# Side-chain replacements in a nanobody against PTS galactitol transporter subunit IIA

The target is bacterial PTS galactitol transporter subunit IIA.

Target sequence: MSSETVQSGAPQSGTPVLRRKVTVVNTRGLHARAAAKLVTLAERYSACMNIVHDGQSVPACSIMGLMMLGAGKGSTITVEAEGWDAREALDGVAGLIEAGFHED

Starting nanobody, numbered sequentially rather than by an antibody scheme: EVQLVESGGGLVQPGRSLTLSCAASGSTFDDYVDGWYRQAPGKQRELVAAIDDDISVYADSVKGRFTISRDNAKNSIYLQMNSLRPEDTALYYCARRKFGGSPPIYWGQGTQVTVSS

Predicted structure:
Amino acid sequence: MSSETVQSGAPQSGTPVLRRKVTVVNTRGLHARAAAKLVTLAERYSACMNIVHDGQSVPACSIMGLMMLGAGKGSTITVEAEGWDAREALDGVAGLIEAGFHED
Amino acid sequence: EVQLVESGGGLVQPGRSLTLSCAASGSTFDDYVDGWYRQAPGKQRELVAAIDDDISVYADSVKGRFTISRDNAKNSIYLQMNSLRPEDTALYYCARRKFGGSPPIYWGQGTQVTVSS
């Protein structure tokens, strides 16, 4: 049956997806503990969120997916958010990343 | 260069246990995420367990039955598989990825696990 729709470029009208590039700054990067913090924060919002690195997109609710992105210190990742609270979700998650996941 | 060699696969009866081992060489223990993937015939490869530091995560299909661990002194990664079922039959791959930049995932050649009466 039909192929699953993967994330792609900018949406057309009526489907705004906010995107922000963020640099990973903590020593360990997006490791398991950091991924858990990201998931916990993202779950507070209604927005659908994805994290993109090196052409791979994973849901912000997937600790295993986030761990396997390989986003270490100095990596540029893109946070995507869609939904009524997408701006707040994006700002929150990007802020966590910019704060080095409060590690260092 | 990172090399990964899996062992411990075999034919076992349903309900039995099996331990897979993955010997890593060409790298040290820090800054890696390690995982076990499996690929059943006709299916896509799926991640079943992953570990870094002392935090491990599991796919729902194996939670409570499988345990991933690693021994940094031996540079080895393990998968303890309990209560095996026929649907666990697959080629199991050890995988390792270094953090930073865009490093590749390093793969072993796989070890076959067959669960059958």

All structures and binding outcomes here are computational predictions, not experimental measurements.

## D52Q

Asp52, in the binder's CDR2, rests against the target's Ala32 and hydrogen-bonds to its backbone. With D52Q in place, the target is predicted to be engaged better than by the starting design, and this variant becomes the incumbent.

Gln52 keeps both contacts and adds the target's His31, so its longer reach may help. Elsewhere, binder Asp31 gains a salt bridge to target Arg28, while binder Gly100 loses a backbone hydrogen bond to target Gly70.

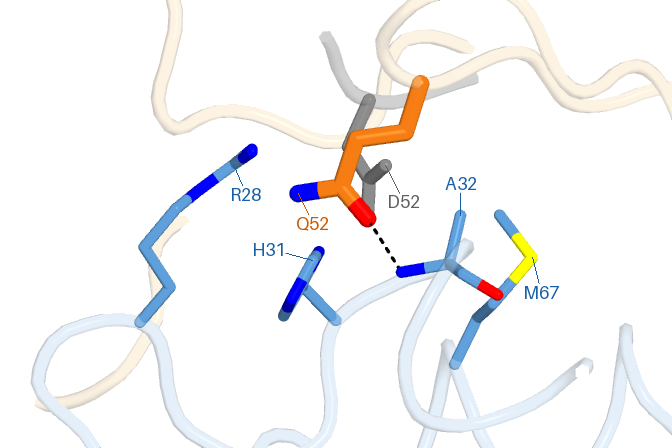
D52Q, with the old side chain in gray, the new one in orange, and target Arg28, His31, Ala32 and Met67 in blue. Each close-up shows one of several predicted models, with close polar atoms joined by dashes; the discussion ignores those that don't recur across predictions.

## D53N

Next along CDR2, Asp53 forms salt bridges with the target's Arg28 and Arg33. The D53N variant's predicted affinity is far lower than the incumbent's.

No reliable binding arrangement emerges. Asparagine has nearly the shape of aspartate but is neutral, which suggests that the charge is what matters.

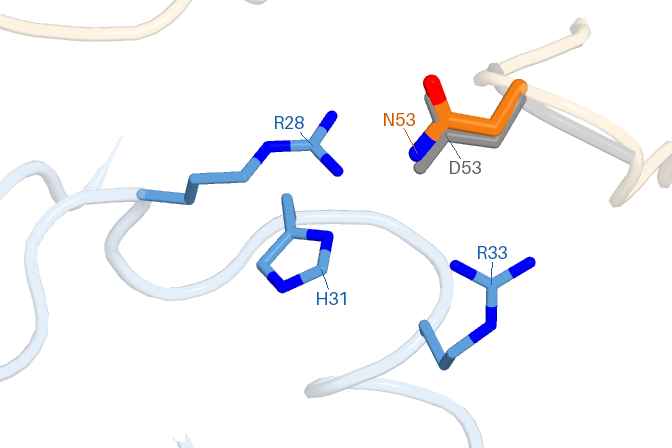
D53N laid onto the incumbent's pose, with target Arg28, His31 and Arg33.

## D54E

The binder's Asp54, also in CDR2, pairs with target Arg33. For the D54E variant, the computed strength of binding stays about the same, so the incumbent stands.

Glu54 makes the same salt bridge, which apparently tolerates either length of acidic side chain.

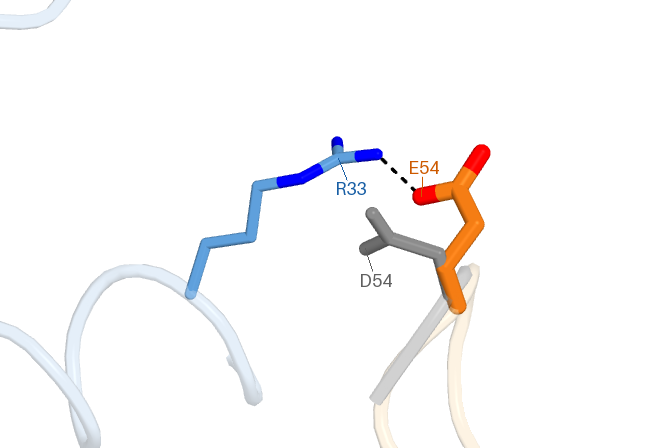
D54E beside target Arg33.

## F99H

In CDR3, Phe99 lies against the target's loop residues Leu30, His31, Gly70 and Ala71. With F99H in place, the modelled target is engaged about as well as by the incumbent, and Phe99 stays.

His99 retains the Gly70 contact and hydrogen-bonds to the backbone of Leu30. That polar bond may offset the lost packing.

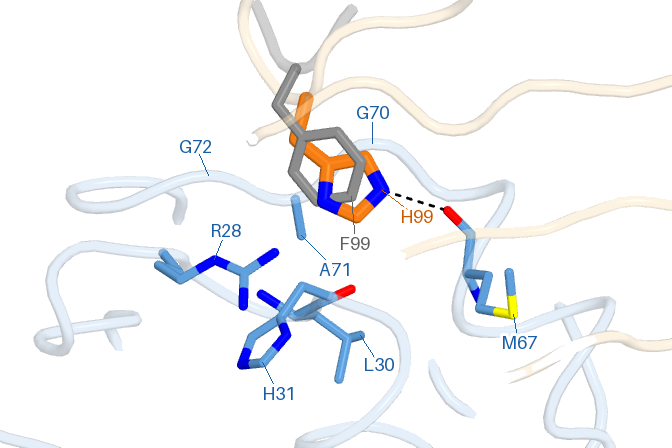
F99H among target Arg28, Leu30, His31, Met67, Gly70, Ala71 and Gly72.

## D31K

Asp31 of CDR1 makes a salt bridge with target Arg28. The D31K variant's affinity is computed to be lower than the incumbent's.

Lys31 finds no lasting partner, and binder Gln52 loses its packing against target Ala32. New hydrogen bonds from binder Arg97 and Gly100 to target Gln56 and Gly70 do not compensate. The likely cost is trading an attraction for a positive charge near an arginine.

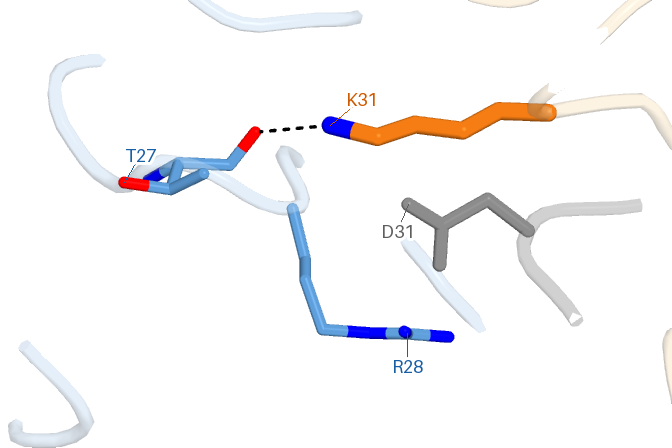
D31K near target Thr27 and Arg28.

## R97E

CDR3's Arg97 leans on target Met68 and hydrogen-bonds to its backbone. For the R97E variant, predicted binding strength shrinks sharply.

The nanobody can no longer be placed with confidence. Glutamate is shorter, oppositely charged and unable to donate a hydrogen bond to a backbone carbonyl, and any of these could contribute.

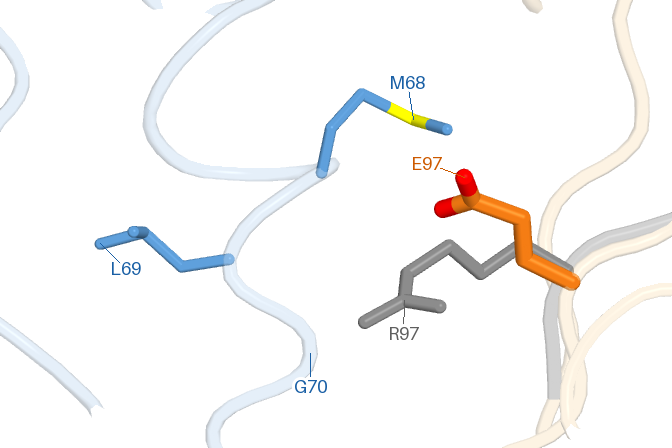
R97E laid onto the incumbent's pose, with target Met68, Leu69 and Gly70.

## A50G

Ala50 in CDR2 only grazes target Met67. With A50G in place, the target is expected to be engaged worse than by the incumbent.

Gly50 makes faint contact with target Met64, while binder Arg97 and Gly100 pick up contacts with target Leu69 and Gly70. These changes do not explain the loss. Perhaps removing the methyl group leaves a gap or loosens the backbone.

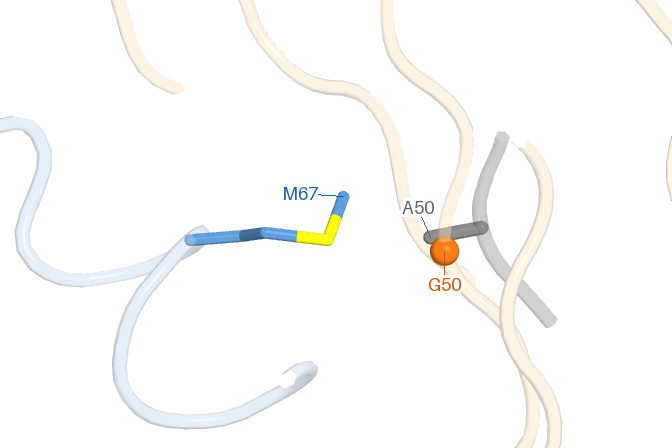
A50G beside target Met67.

## A59S

Ala59, at the far end of CDR2, brushes target Met64. Seemingly, the A59S variant's predicted affinity is about the same as the incumbent's, and it is not carried forward.

Ser59 touches Met64 just as lightly, so the added hydroxyl appears to have little to work with.

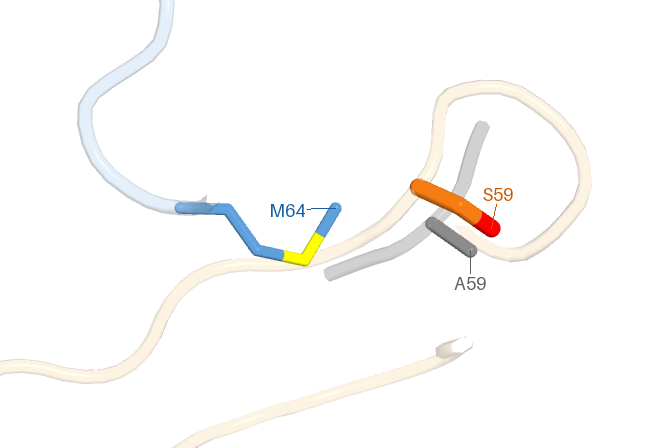
A59S beside target Met64.

## Y58F

Its CDR2 neighbor Tyr58 also has only glancing contact with target Met64. For the Y58F variant, modelled binding strength persists at about the same level, leaving the incumbent in place.

Phe58 remains at the margin, suggesting that the tyrosine hydroxyl contributes little.

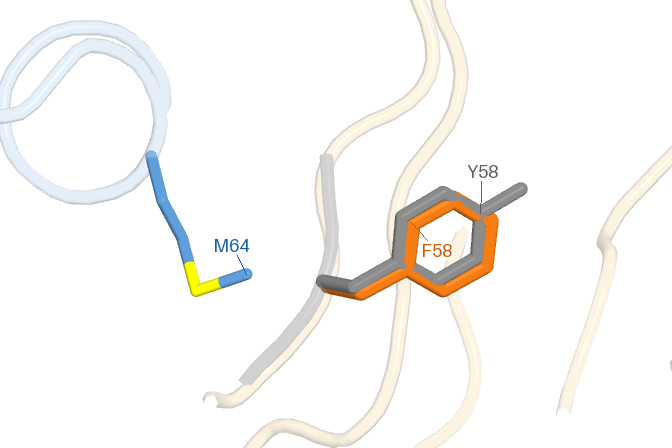
Y58F beside target Met64.

## F99E

This replacement puts an acid where CDR3's Phe99 meets target Leu30, His31, Gly70 and Ala71. With F99E in place, the target is predicted to be engaged about as well as by the incumbent, which is retained.

Glu99 gives up the ring's packing for a salt bridge to target Arg28, and binder Val33 loses its contact with target Met67. As with histidine, a polar interaction seems to pay for lost surface contact.

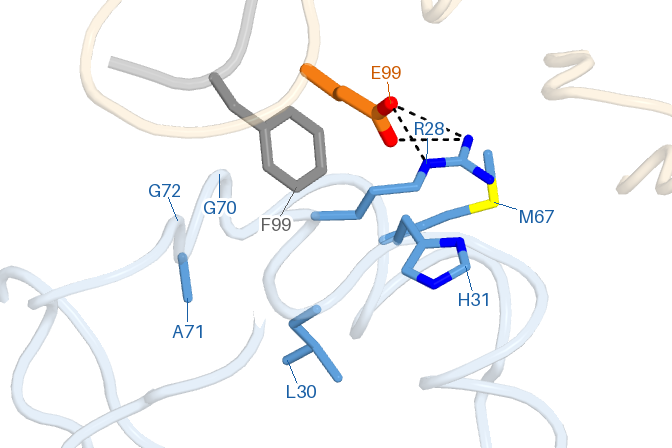
F99E among target Arg28, Leu30, His31, Met67, Gly70, Ala71 and Gly72.

## V57I

Val57 in CDR2 sits against Ile63, Met64 and Met67 on a target helix. The V57I variant's computed affinity is lower than the incumbent's.

Ile57 touches the same residues, so the contacts alone give no explanation. The extra carbon may crowd an already full space.

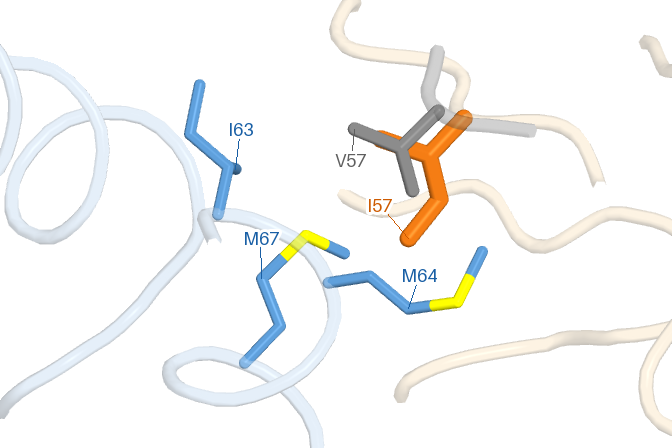
V57I against target Ile63, Met64 and Met67.

## V33N

CDR1's Val33 nestles against target Met67. For the V33N variant, the expected strength of binding shrinks greatly.

The prediction yields no trustworthy complex. A polar amide is probably a poor partner for methionine, since burying it sheds water without supplying new hydrogen bonds.

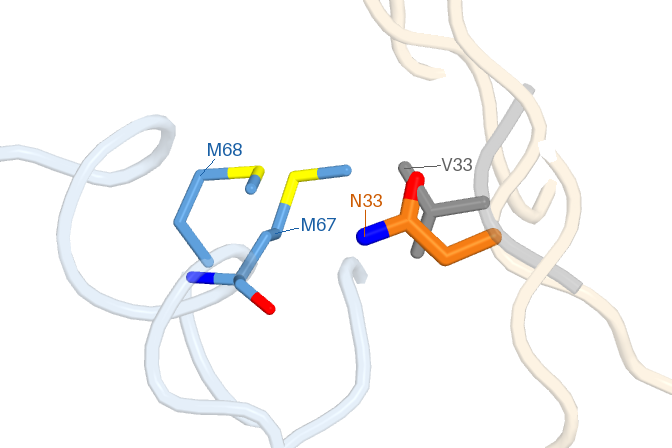
V33N laid onto the incumbent's pose, with target Met67 and Met68.

## V57A

Here alanine replaces CDR2's Val57, which contacts target Ile63, Met64 and Met67. With V57A in place, the modelled target is engaged better than by the incumbent. This variant takes over, carrying D52Q and V57A.

Ala57 keeps Ile63 and Met64 but releases Met67. Binder Ala50 now presses against target Met64, and binder Arg97 gains contact with target Leu69 and a salt bridge to target Asp54. Taken with V57I, this suggests that less bulk here lets the surrounding surface fit the helix more closely.

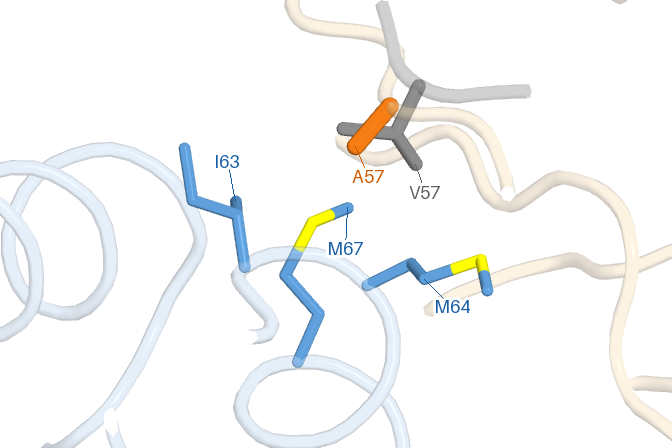
V57A against target Ile63, Met64 and Met67.

## A50F

In the new incumbent, CDR2's Ala50 rests on target Met64. The A50F variant's predicted affinity is far lower than the incumbent's.

Phe50 reaches target Met67 and Met68, but binder Val33 loses both, and framework Tyr37 loses Met68. The ring seems to displace its neighbors from the helix. Since glycine also fares worse, alanine may be near the size this spot accommodates.

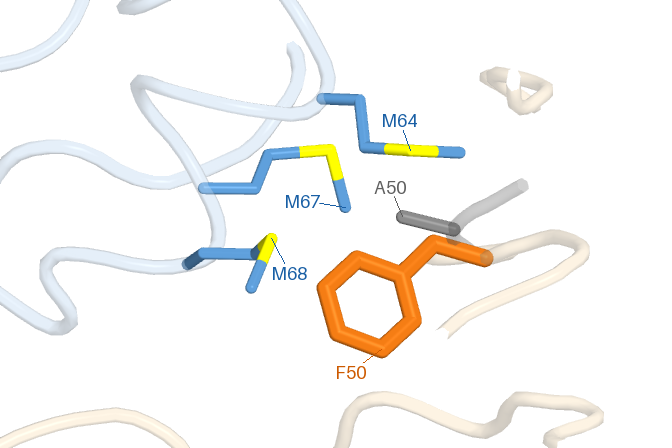
A50F with target Met64, Met67 and Met68.

## G100S

Gly100 in CDR3 shares a backbone hydrogen bond with target Gly70. For the G100S variant, computed binding strength roughly persists, and glycine is kept.

Ser100 only skims target Gly70 and Gly72. Binder Tyr37 loses target Met68, and binder Arg97 loses its bonds to target Asp54 and the Leu69 backbone. The contacts do not explain why these losses cost so little.

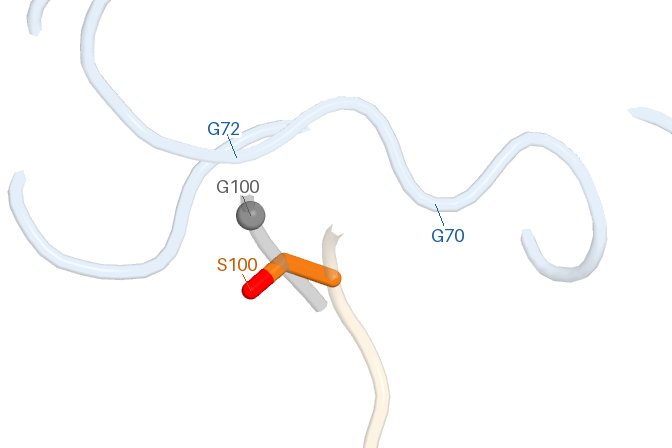
G100S near target Gly70 and Gly72.

## G101P

The next CDR3 residue, Gly101, lightly touches target His53. With G101P in place, the target is predicted to be engaged better than by the incumbent, so the replacement joins D52Q and V57A.

Pro101 itself only grazes target His53, Asp54 and Ser75. However, the binder's Gly100 backbone gains hydrogen bonds to His53 and Ser75, and binder Pro103 settles against His53, although binder Arg97 loses its bonds to target Asp54 and the Leu69 backbone. Proline restricts backbone motion and may hold the loop in a shape that serves its neighbors.

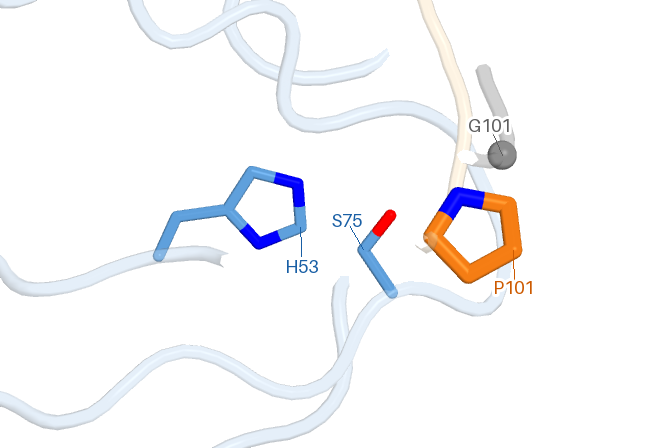
G101P near target His53 and Ser75.

## D34R

Asp34 of CDR1 makes marginal contact with target Met68. The D34R variant's modelled affinity is lower than the incumbent's.

Arg34 has no consistent target contact, and binder Arg97 loses its packing against target Gly70. The harm may be indirect, with a bulky positive side chain disturbing Arg97.

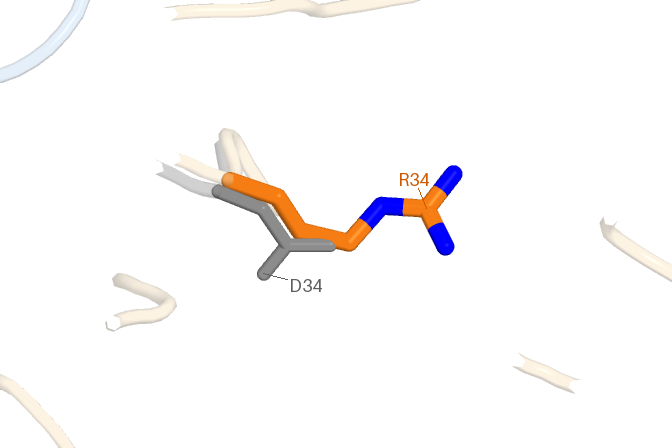
D34R, with no target residue close enough to be drawn.

## R97N

CDR3's Arg97 now lies along target Met68 and Gly70 and hydrogen-bonds to the Met68 backbone. For the R97N variant, predicted binding strength shrinks steeply.

Asn97 keeps the hydrogen bond but not the packing. Binder Gly100 trades its bond to target His53 for one to target Gly72, and binder Gln52 and Pro103 lose packing against target Ala32 and Asp54. Together with R97E, this suggests that arginine's length, its charge or both are needed.

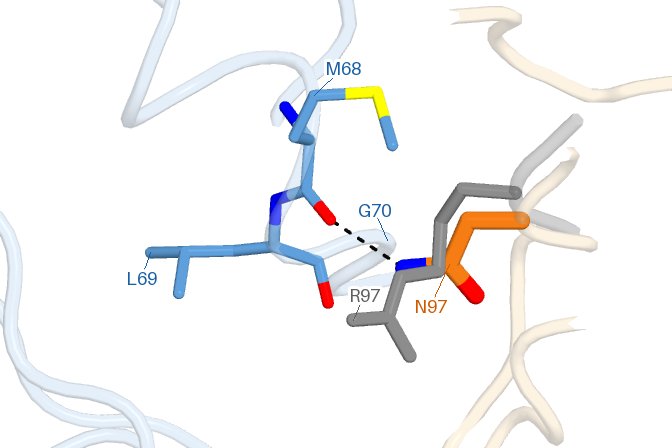
R97N with target Met68, Leu69 and Gly70.

## The final design and what this target wants

The best design carries D52Q, V57A and G101P. It is predicted to bind far better than the starting nanobody, and its interface is modelled with confidence.

Final sequence: EVQLVESGGGLVQPGRSLTLSCAASGSTFDDYVDGWYRQAPGKQRELVAAIQDDISAYADSVKGRFTISRDNAKNSIYLQMNSLRPEDTALYYCARRKFGPSPPIYWGQGTQVTVSS

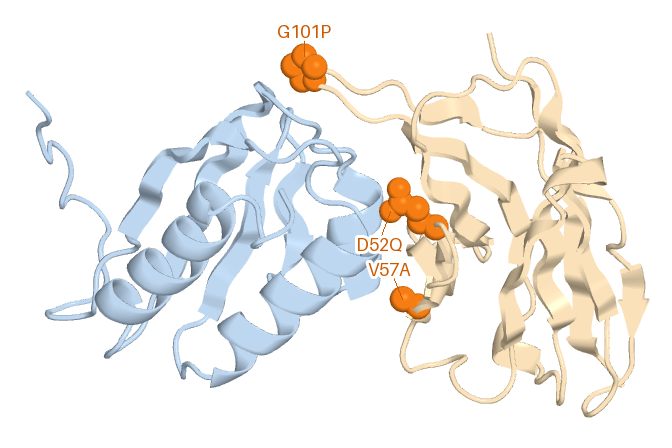
The final complex, with the target in pale blue, the binder in pale orange and the replaced side chains as orange spheres.

Opposite the target's Arg28 and Arg33, the predictions favor acids at binder positions 31, 53 and 54, with glutamine at 52 reaching target His31 and Ala32. Against the methionine-rich helix, they favor a largely nonpolar binder surface of Val33, Tyr37 and Leu47, with small alanines at 50 and 57, though positions 37 and 47 are untested. In CDR3, they favor a long, positive arginine at 97 and proline at 101. Position 99 accepts phenylalanine, histidine or glutamate, and 58, 59 and 100 tolerate the small changes tried.

The predictions argue against neutralizing the binder's Asp53, placing positive charges at 31 or 34, putting a polar amide at 33, adding bulk at 50 or 57, trimming Ala50 to glycine, or exchanging Arg97 for a shorter neutral or acidic residue.